Swaps in a minibinder against a Cognatishimia STAS domain-containing protein

Target, the STAS domain-containing protein from Cognatishimia: MPRILYNLPEHNVLFARCFGQVSPDDVIDWHLDSQITQTAKFGFLTVIDLSEVTGTDMTFDDLNSIHARLVRHYGPRRQKLTIFLYAPDDLTFGMTRILQSMSTMTDHVNVQVFRDCEALNSILPEVGKSLCELRTSLHENC

Starting minibinder: GKLDFDDIDAFKKELRKRFKEEMAKKHGLTPAEGDRIFDVAYKMFKRSPSFDPNNPEHMQQMFDAVVN

The two are predicted to dock like this:
Amino acid sequence: MPRILYNLPEHNVLFARCFGQVSPDDVIDWHLDSQITQTAKFGFLTVIDLSEVTGTDMTFDDLNSIHARLVRHYGPRRQKLTIFLYAPDDLTFGMTRILQSMSTMTDHVNVQVFRDCEALNSILPEVGKSLCELRTSLHENC
Amino acid sequence: GKLDFDDIDAFKKELRKRFKEEMAKKHGLTPAEGDRIFDVAYKMFKRSPSFDPNNPEHMQQMFDAVVN
Repeated sequence: MPRILYNLPEHNVLFARCFGQVSPDDVIDWHLDSQITQTAKFGFLTVIDLSEVTGTDMTFDDLNSIHARLVRHYGPRRQKLTIFLYAPDDLTFGMTRILQSMSTMTDHVNVQVFRDCEALNSILPEVGKSLCELRTSLHENC
Repeated sequence: GKLDFDDIDAFKKELRKRFKEEMAKKHGLTPAEGDRIFDVAYKMFKRSPSFDPNNPEHMQQMFDAVVN
């Protein structure tokens, strides 16, 4: 799965833009094996822009496996993973709602899904920008 | 009345209708968006060996996973 990663250390945020087809191996392996997540401070936030995703071969069982791997990683570390998913399209919204529902079953993984990119400012007031503004700023710096 | 497999198609039609209503209430979606999201969810669940589309409890679990 094509993606662009931005580490925003001043805000303790990892931002990812994803494109095209999403598969189970793409989602979890980059997150858990990423050098960025290995060096991130406790309580960092992951923000994933799915607006350019066009398809997926993931199943419900794949989402279940992804959730279980996240719990297995963060549970023993007594860390809470927080993931904000921007999913404006019906495909990505349906997929991410299922993952969000799974995350309510434990305290180790918190998944929040948004169809409106203006919502990020209300969740991350210390950043002072909406997801829409953050996306625009990152495009201009590329 | 008893539930049987003839009732499962009626159950699925009613579930889709309720899904669209709840998605409009909770997430502000149009009926067309609700239909498409129902189809997305159904495809993802149907591909899983653990999911039985003829089991009303499984269909309800799919509904709850997306709506709630």

All structures and changes in binding described here were predicted by computation, and none was confirmed by measurement.

Trial 1. With V66D included, the binder was predicted to underperform the starting design. V66, in the binder's third helix, had rested against target I98 and hydrogen-bonded through its backbone to target R97. Aspartate kept the bond but lost the packing, probably because a carboxylate is a poor partner for isoleucine. Elsewhere, binder R47 gained a hydrogen bond to the backbone of target M58, while binder S48 lost its bond to target T59.

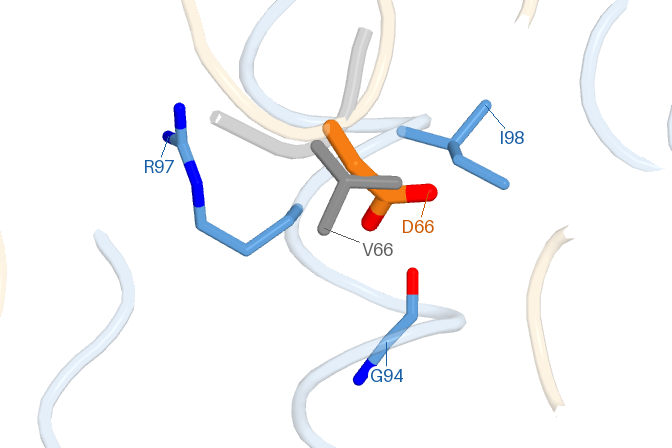
V66D beside target G94, R97 and I98, with the old side chain in gray, the new one in orange and target residues in blue. In every panel, a dashed line is a polar contact in that particular model; only those that persist from model to model count as bonds in the text.

Trial 2. Against the target, the E14Q+G34A form was predicted to perform on a par with the starting design. Neither position, in the binder's first and second helices respectively, made steady contact with the target before or after. Removing a charge and adding a methyl group there seemed to matter little, and the swaps were not kept.

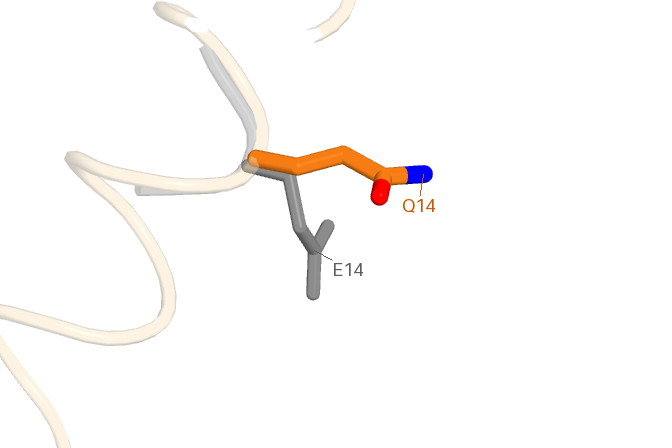
E14Q, with no target residue close enough to be drawn.

Trial 3. Introduced into the starting design, D64Q+A65D impaired predicted binding. In the third helix, binder residue 64 only grazed target S101 in either form. A65 had lightly touched target R97, I98 and S101, and aspartate also brushed target F60 without packing firmly. A charge beside the nonpolar F60 and I98 was a plausible cost, although the swaps were not tested separately.

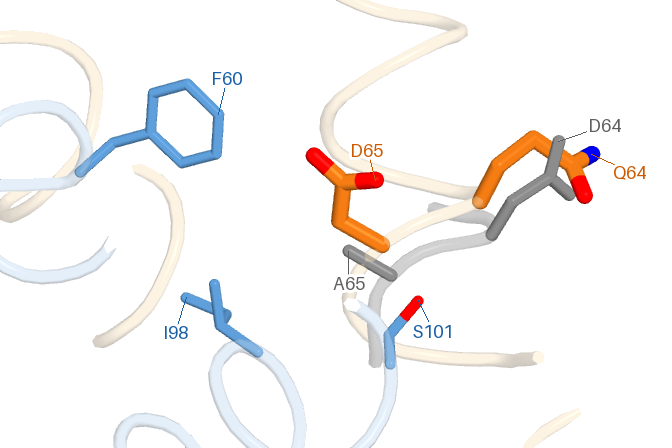
D64Q+A65D, with target F60, I98 and S101.

Trial 4. As long as it carried V66K, the binder was predicted to fall far short of the starting design. The complex could no longer be modelled with confidence, so there were no new contacts to read. Lysine put a long, positive side chain where valine had met target I98, close to the positive target R97. Since both charges had now done poorly, the position appeared to prefer a nonpolar residue.

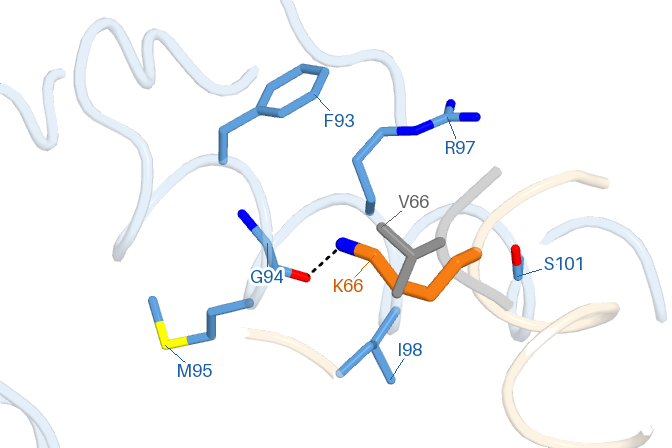
V66K, with target F93, G94, M95, R97, I98 and S101.

Trial 5. The E33Y form performed far worse in the prediction than the starting design. E33, in the binder's second helix, had formed a salt bridge with target R115, despite lying near the like charge of target D90. With tyrosine, no reliable binding arrangement emerged. A neutral ring would relieve the repulsion but could not supply the salt bridge, which suggested that the bridge mattered more, though the added bulk may also have hurt.

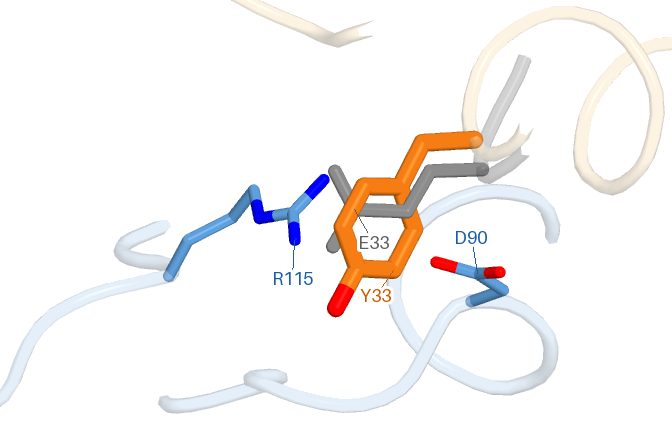
E33Y, with target D90 and R115.

Trial 6. Swapping in M44F weakened predicted binding relative to the starting design. M44, in the second helix, had nestled among target M58, T59, L63 and M95, with a backbone-to-backbone hydrogen bond to target F60. Phenylalanine picked up target I98 but lost L63 and the backbone bond, and binder S48 lost its bond to target T59 and its packing against target D61. New contacts from binder V40 to target D90 and binder R47 to target M58 did not compensate. The rigid ring probably fitted less well than methionine's flexible chain.

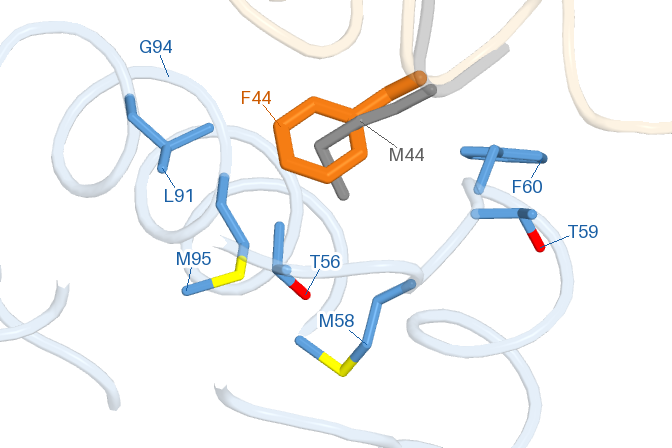
M44F, with target T56, M58, T59, F60, L91, G94 and M95.

Trial 7. With A65P in place, the binder was expected to trail the starting design by a wide margin. Alanine had made only glancing contact with target R97, I98 and S101, yet proline left the placement of the whole binder uncertain. Proline lacks a backbone amide hydrogen and restricts the chain, so it may have distorted the end of the third helix, where binder residues 66 to 68 hydrogen-bonded to target R97.

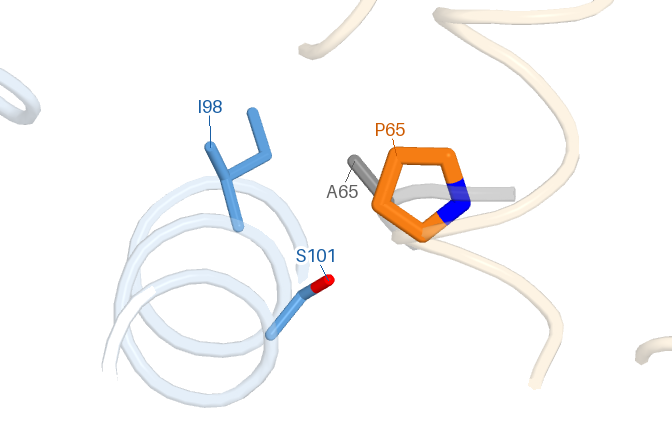
A65P, with target I98 and S101.

Trial 8. Against the target, the L29Y+M44Q form was predicted to do far worse than the starting design, and it gave no dependable model of the complex. L29, in the loop between the binder's first two helices, had lain against target F93 and R115. Tyrosine added bulk there, while glutamine brought a polar amide to the largely nonpolar site around target M58, L63 and M95. Either swap could have been responsible.

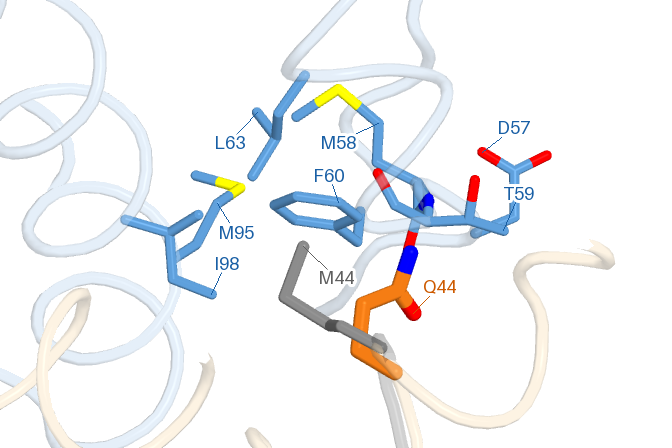
M44Q laid onto the earlier design's pose, with target D57, M58, T59, F60, L63, M95 and I98.

Trial 9. Placed in the starting design, S48N+V66T sharply impaired predicted binding. S48, in the loop after the second helix, had hydrogen-bonded to target T59 and the backbone of target F60 and D61. Asparagine held on only to D61, and binder S50 lost its own bond to that residue, though binder R47 gained one to the backbone of target M58. Threonine at 66 kept the backbone bond to target R97 but, like aspartate, gave up target I98. Both a close-fitting polar network and a nonpolar contact had suffered, so neither swap could be singled out.

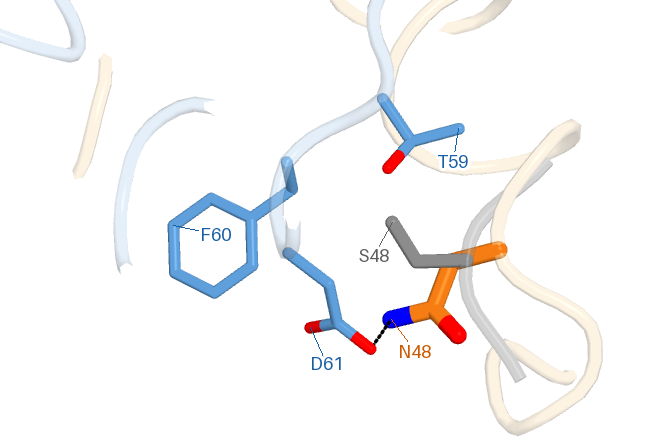
S48N, with target T59, F60 and D61.

Trial 10. Carrying M44V, the binder was predicted to underperform the starting design. Valine preserved the backbone bond to target F60 and the contact with target T59, and it added target I98, but it no longer reached target M58, L63 or M95. Together with the phenylalanine result, this suggested that being hydrophobic was not enough, and that the site needed methionine's reach and flexibility.

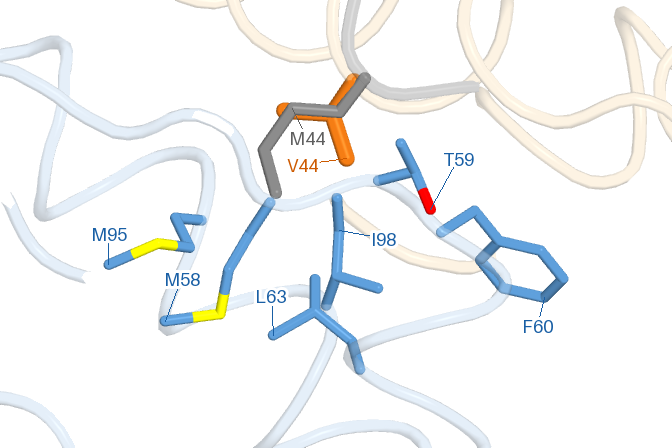
M44V, with target M58, T59, F60, L63, M95 and I98.

Trial 11. The I37R+M44I form fared far worse in the prediction than the starting design and could not be placed confidently on the target. I37, in the second helix, had packed against target D90 and F93. Arginine might have paired with D90, but it replaced a compact nonpolar side chain with a long, charged one. Isoleucine at 44, branched like valine, probably lacked methionine's reach. Their separate costs remained unknown.

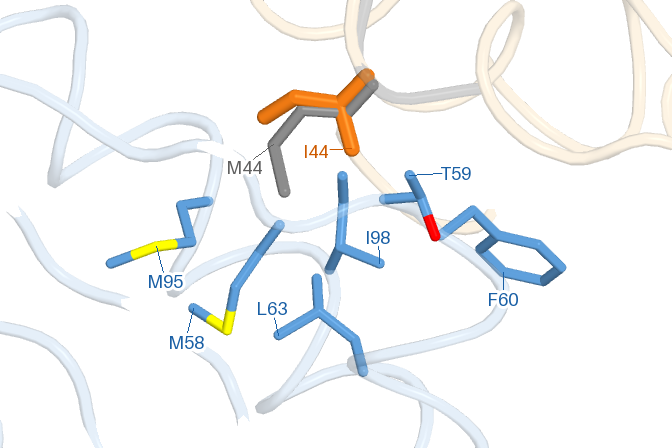
M44I laid onto the earlier design's pose, with target M58, T59, F60, L63, M95 and I98.

Trial 12. Introducing A65K+V67K reduced predicted binding relative to the starting design. K65 packed against target F60, which alanine had not done. K67, however, made no steady contact, whereas valine's backbone had hydrogen-bonded to target R97. Binder V66 and H27 lost their contacts with R97 too. The added positive charges may have been unwelcome near that arginine, outweighing any benefit at F60.

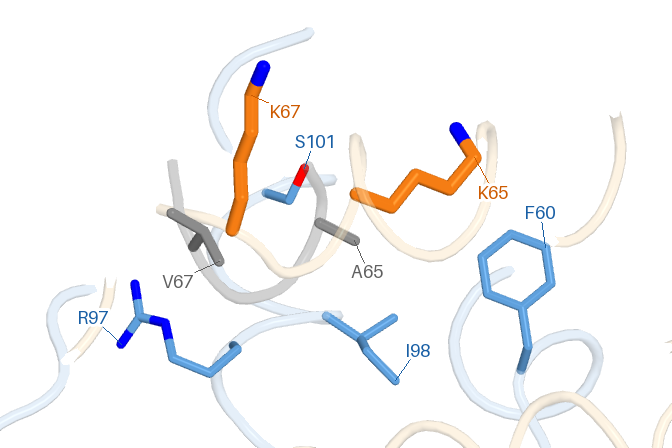
A65K+V67K, with target F60, R97, I98 and S101.

Trial 13. With V67W included, the binder was predicted to lag far behind the starting design. Valine's only steady contact had been its backbone bond to target R97, and the tryptophan variant yielded no trustworthy complex. The large indole may have crowded the end of the third helix, but the contacts did not establish a cause.

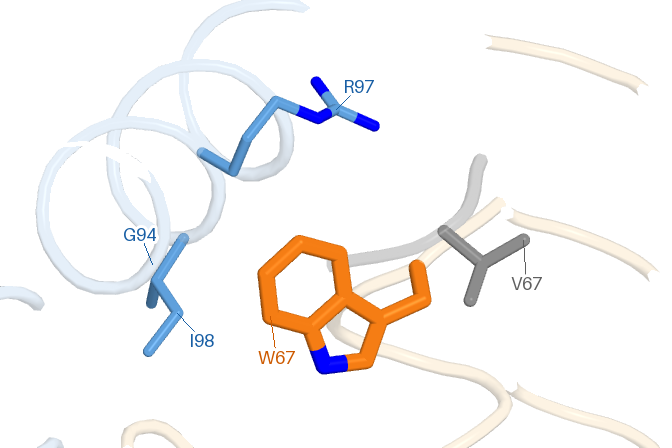
V67W, with target G94, R97 and I98.

Trial 14. Against the target, the A65I form was predicted to perform better than the starting design. Where alanine had merely brushed the surface, isoleucine packed against target F60 and I98, and its backbone hydrogen-bonded to target S101. Binder V67 lost its backbone bond to target R97, apparently an affordable price. A larger, uncharged side chain seemed to fill nonpolar space that alanine had left open. A65I was carried forward in the best design so far.

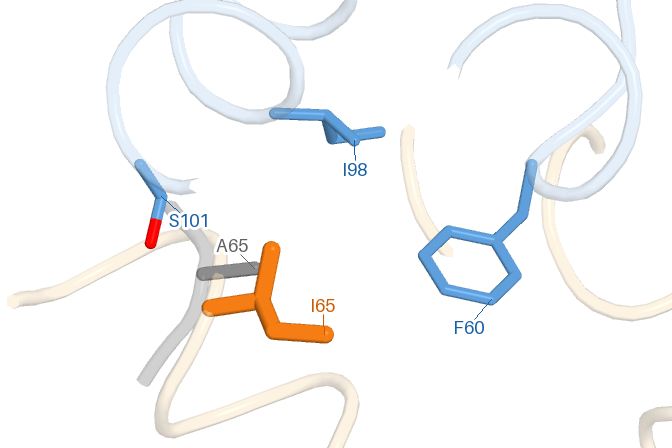
A65I, with target F60, I98 and S101.

Trial 15. Swapped into the best design so far, E33D impaired predicted binding. Aspartate, one methylene shorter than glutamate, lost the salt bridge to target R115 while staying near the negative target D90. Binder M23 also came away from target F93. Taken with E33Y, this implied that the position needed both a negative charge and the length to deliver it to R115.

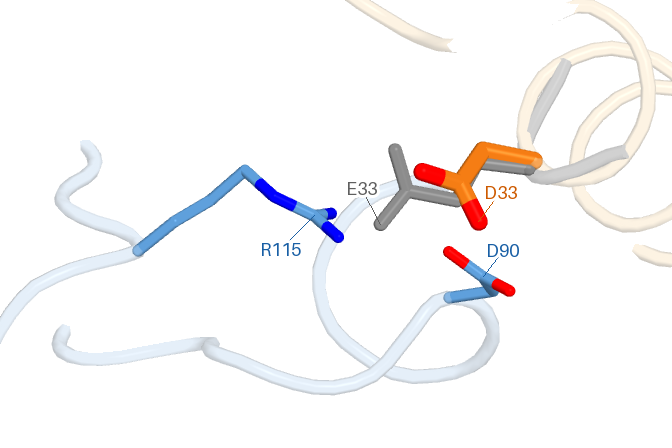
E33D, with target D90 and R115.

Trial 16. As long as H27E was included, the binder was expected to underperform the best design so far. H27, in the first helix, had rested against target F93 and R97. Glutamate kept the F93 contact and formed a salt bridge with R97, and binder V67 regained its backbone bond to that arginine. However, binder M23 and L29 both lost their packing against F93. An exposed salt bridge may have been worth too little to repay that loss and the removal of the histidine ring.

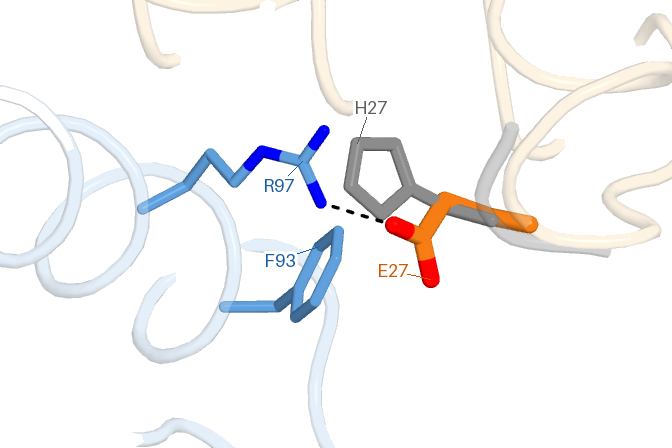
H27E, with target F93 and R97.

Trial 17. The F19Y+P56K form was predicted to perform far better than the best design so far. Neither position, in the first and third helices respectively, touched the target steadily before or after. Elsewhere, binder R47 gained a hydrogen bond to the backbone of target M58, and binder N68 packed against and hydrogen-bonded to target S101. Binder M23 and L29 left target F93, and binder H27 left target R97. These shifts did not readily explain so large a gain. Adding a hydroxyl and removing a proline may have changed how the binder's helices sat together, but neither swap could be credited alone. Both were carried forward.

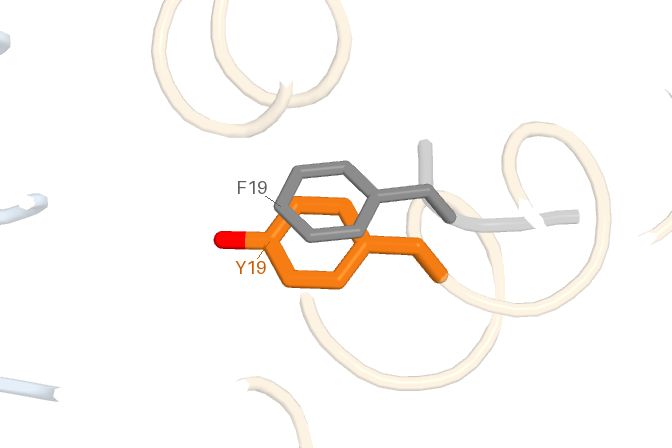
F19Y, with no target residue close enough to be drawn.

Trial 18. Added to the best design so far, M23K+I65L left predicted binding about the same. M23, in the first helix, had only grazed target R97, and lysine made no steady contact. Leucine at 65 kept target F60 and the backbone bond to target S101, but packed against S101 in place of target I98. Binder H27 regained target R97 and binder L29 regained target F93. In exchange, binder E33 lost its salt bridge, M44 its packing on target M58, and N68 its bond to target S101. The gains and losses seemed to cancel, and the swaps were not kept.

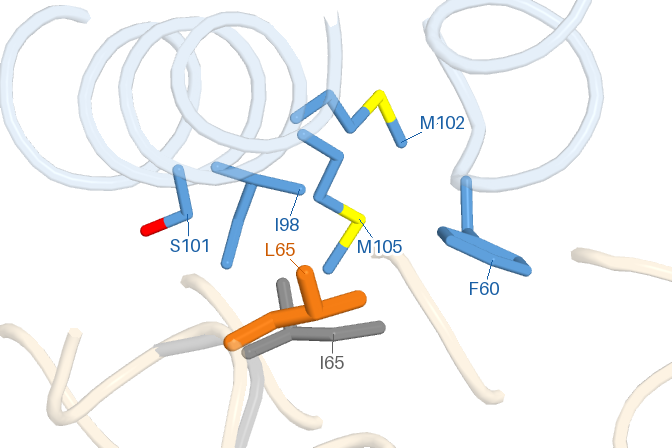
I65L, with target F60, I98, S101, M102 and M105.

The best design overall was that of trial 17, carrying F19Y+P56K+A65I. It had a confidently modelled interface and was predicted to bind far better than the starting design.

Final minibinder: GKLDFDDIDAFKKELRKRYKEEMAKKHGLTPAEGDRIFDVAYKMFKRSPSFDPNNKEHMQQMFDIVVN

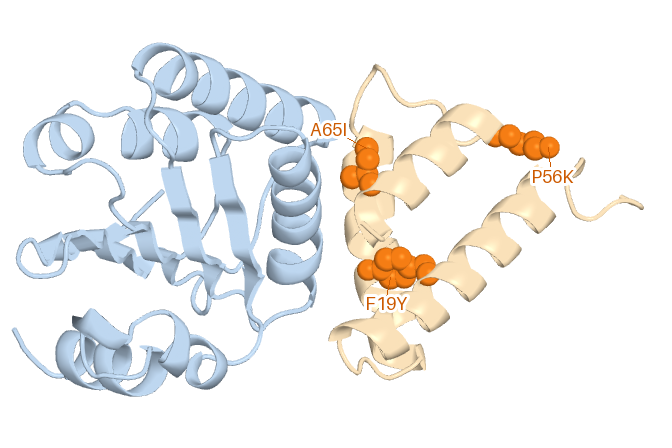
The whole final complex, with the target in pale blue, the binder in pale orange and side chains that differ from the start as orange spheres.

For this target, the predictions favored well-fitted nonpolar side chains flanked by precise polar contacts. Binder position 44 did best as methionine, reaching target M58, L63 and M95 while its backbone bonded to target F60. Target F60 and I98 were covered by binder F45 and a sizeable aliphatic residue at 65, where isoleucine helped and leucine appeared acceptable alongside M23K. Binder H27, I37 and V40 supplied packing around target F93 and L91, and valine was preferred at 66 and 67.

Among the polar contacts, the models favored glutamate at binder position 33 for target R115 and a small hydroxyl side chain at 48 for target T59 to D61, though S48 was only changed as part of a pair. Binder R36 to target D90, R47 to target M58, S50 to target D61, and N68 to target R97, S101 and T104 completed the interface but were never varied. Binder Y19 and K56 were favored together despite making no steady contact.

The predictions argued against a ring or a short branched residue at binder position 44, charge at 66, proline at 65, tryptophan at 67, and shortening or neutralizing E33. They also cautioned against adding a salt bridge for its own sake, since glutamate at binder position 27 formed one and still lowered predicted binding.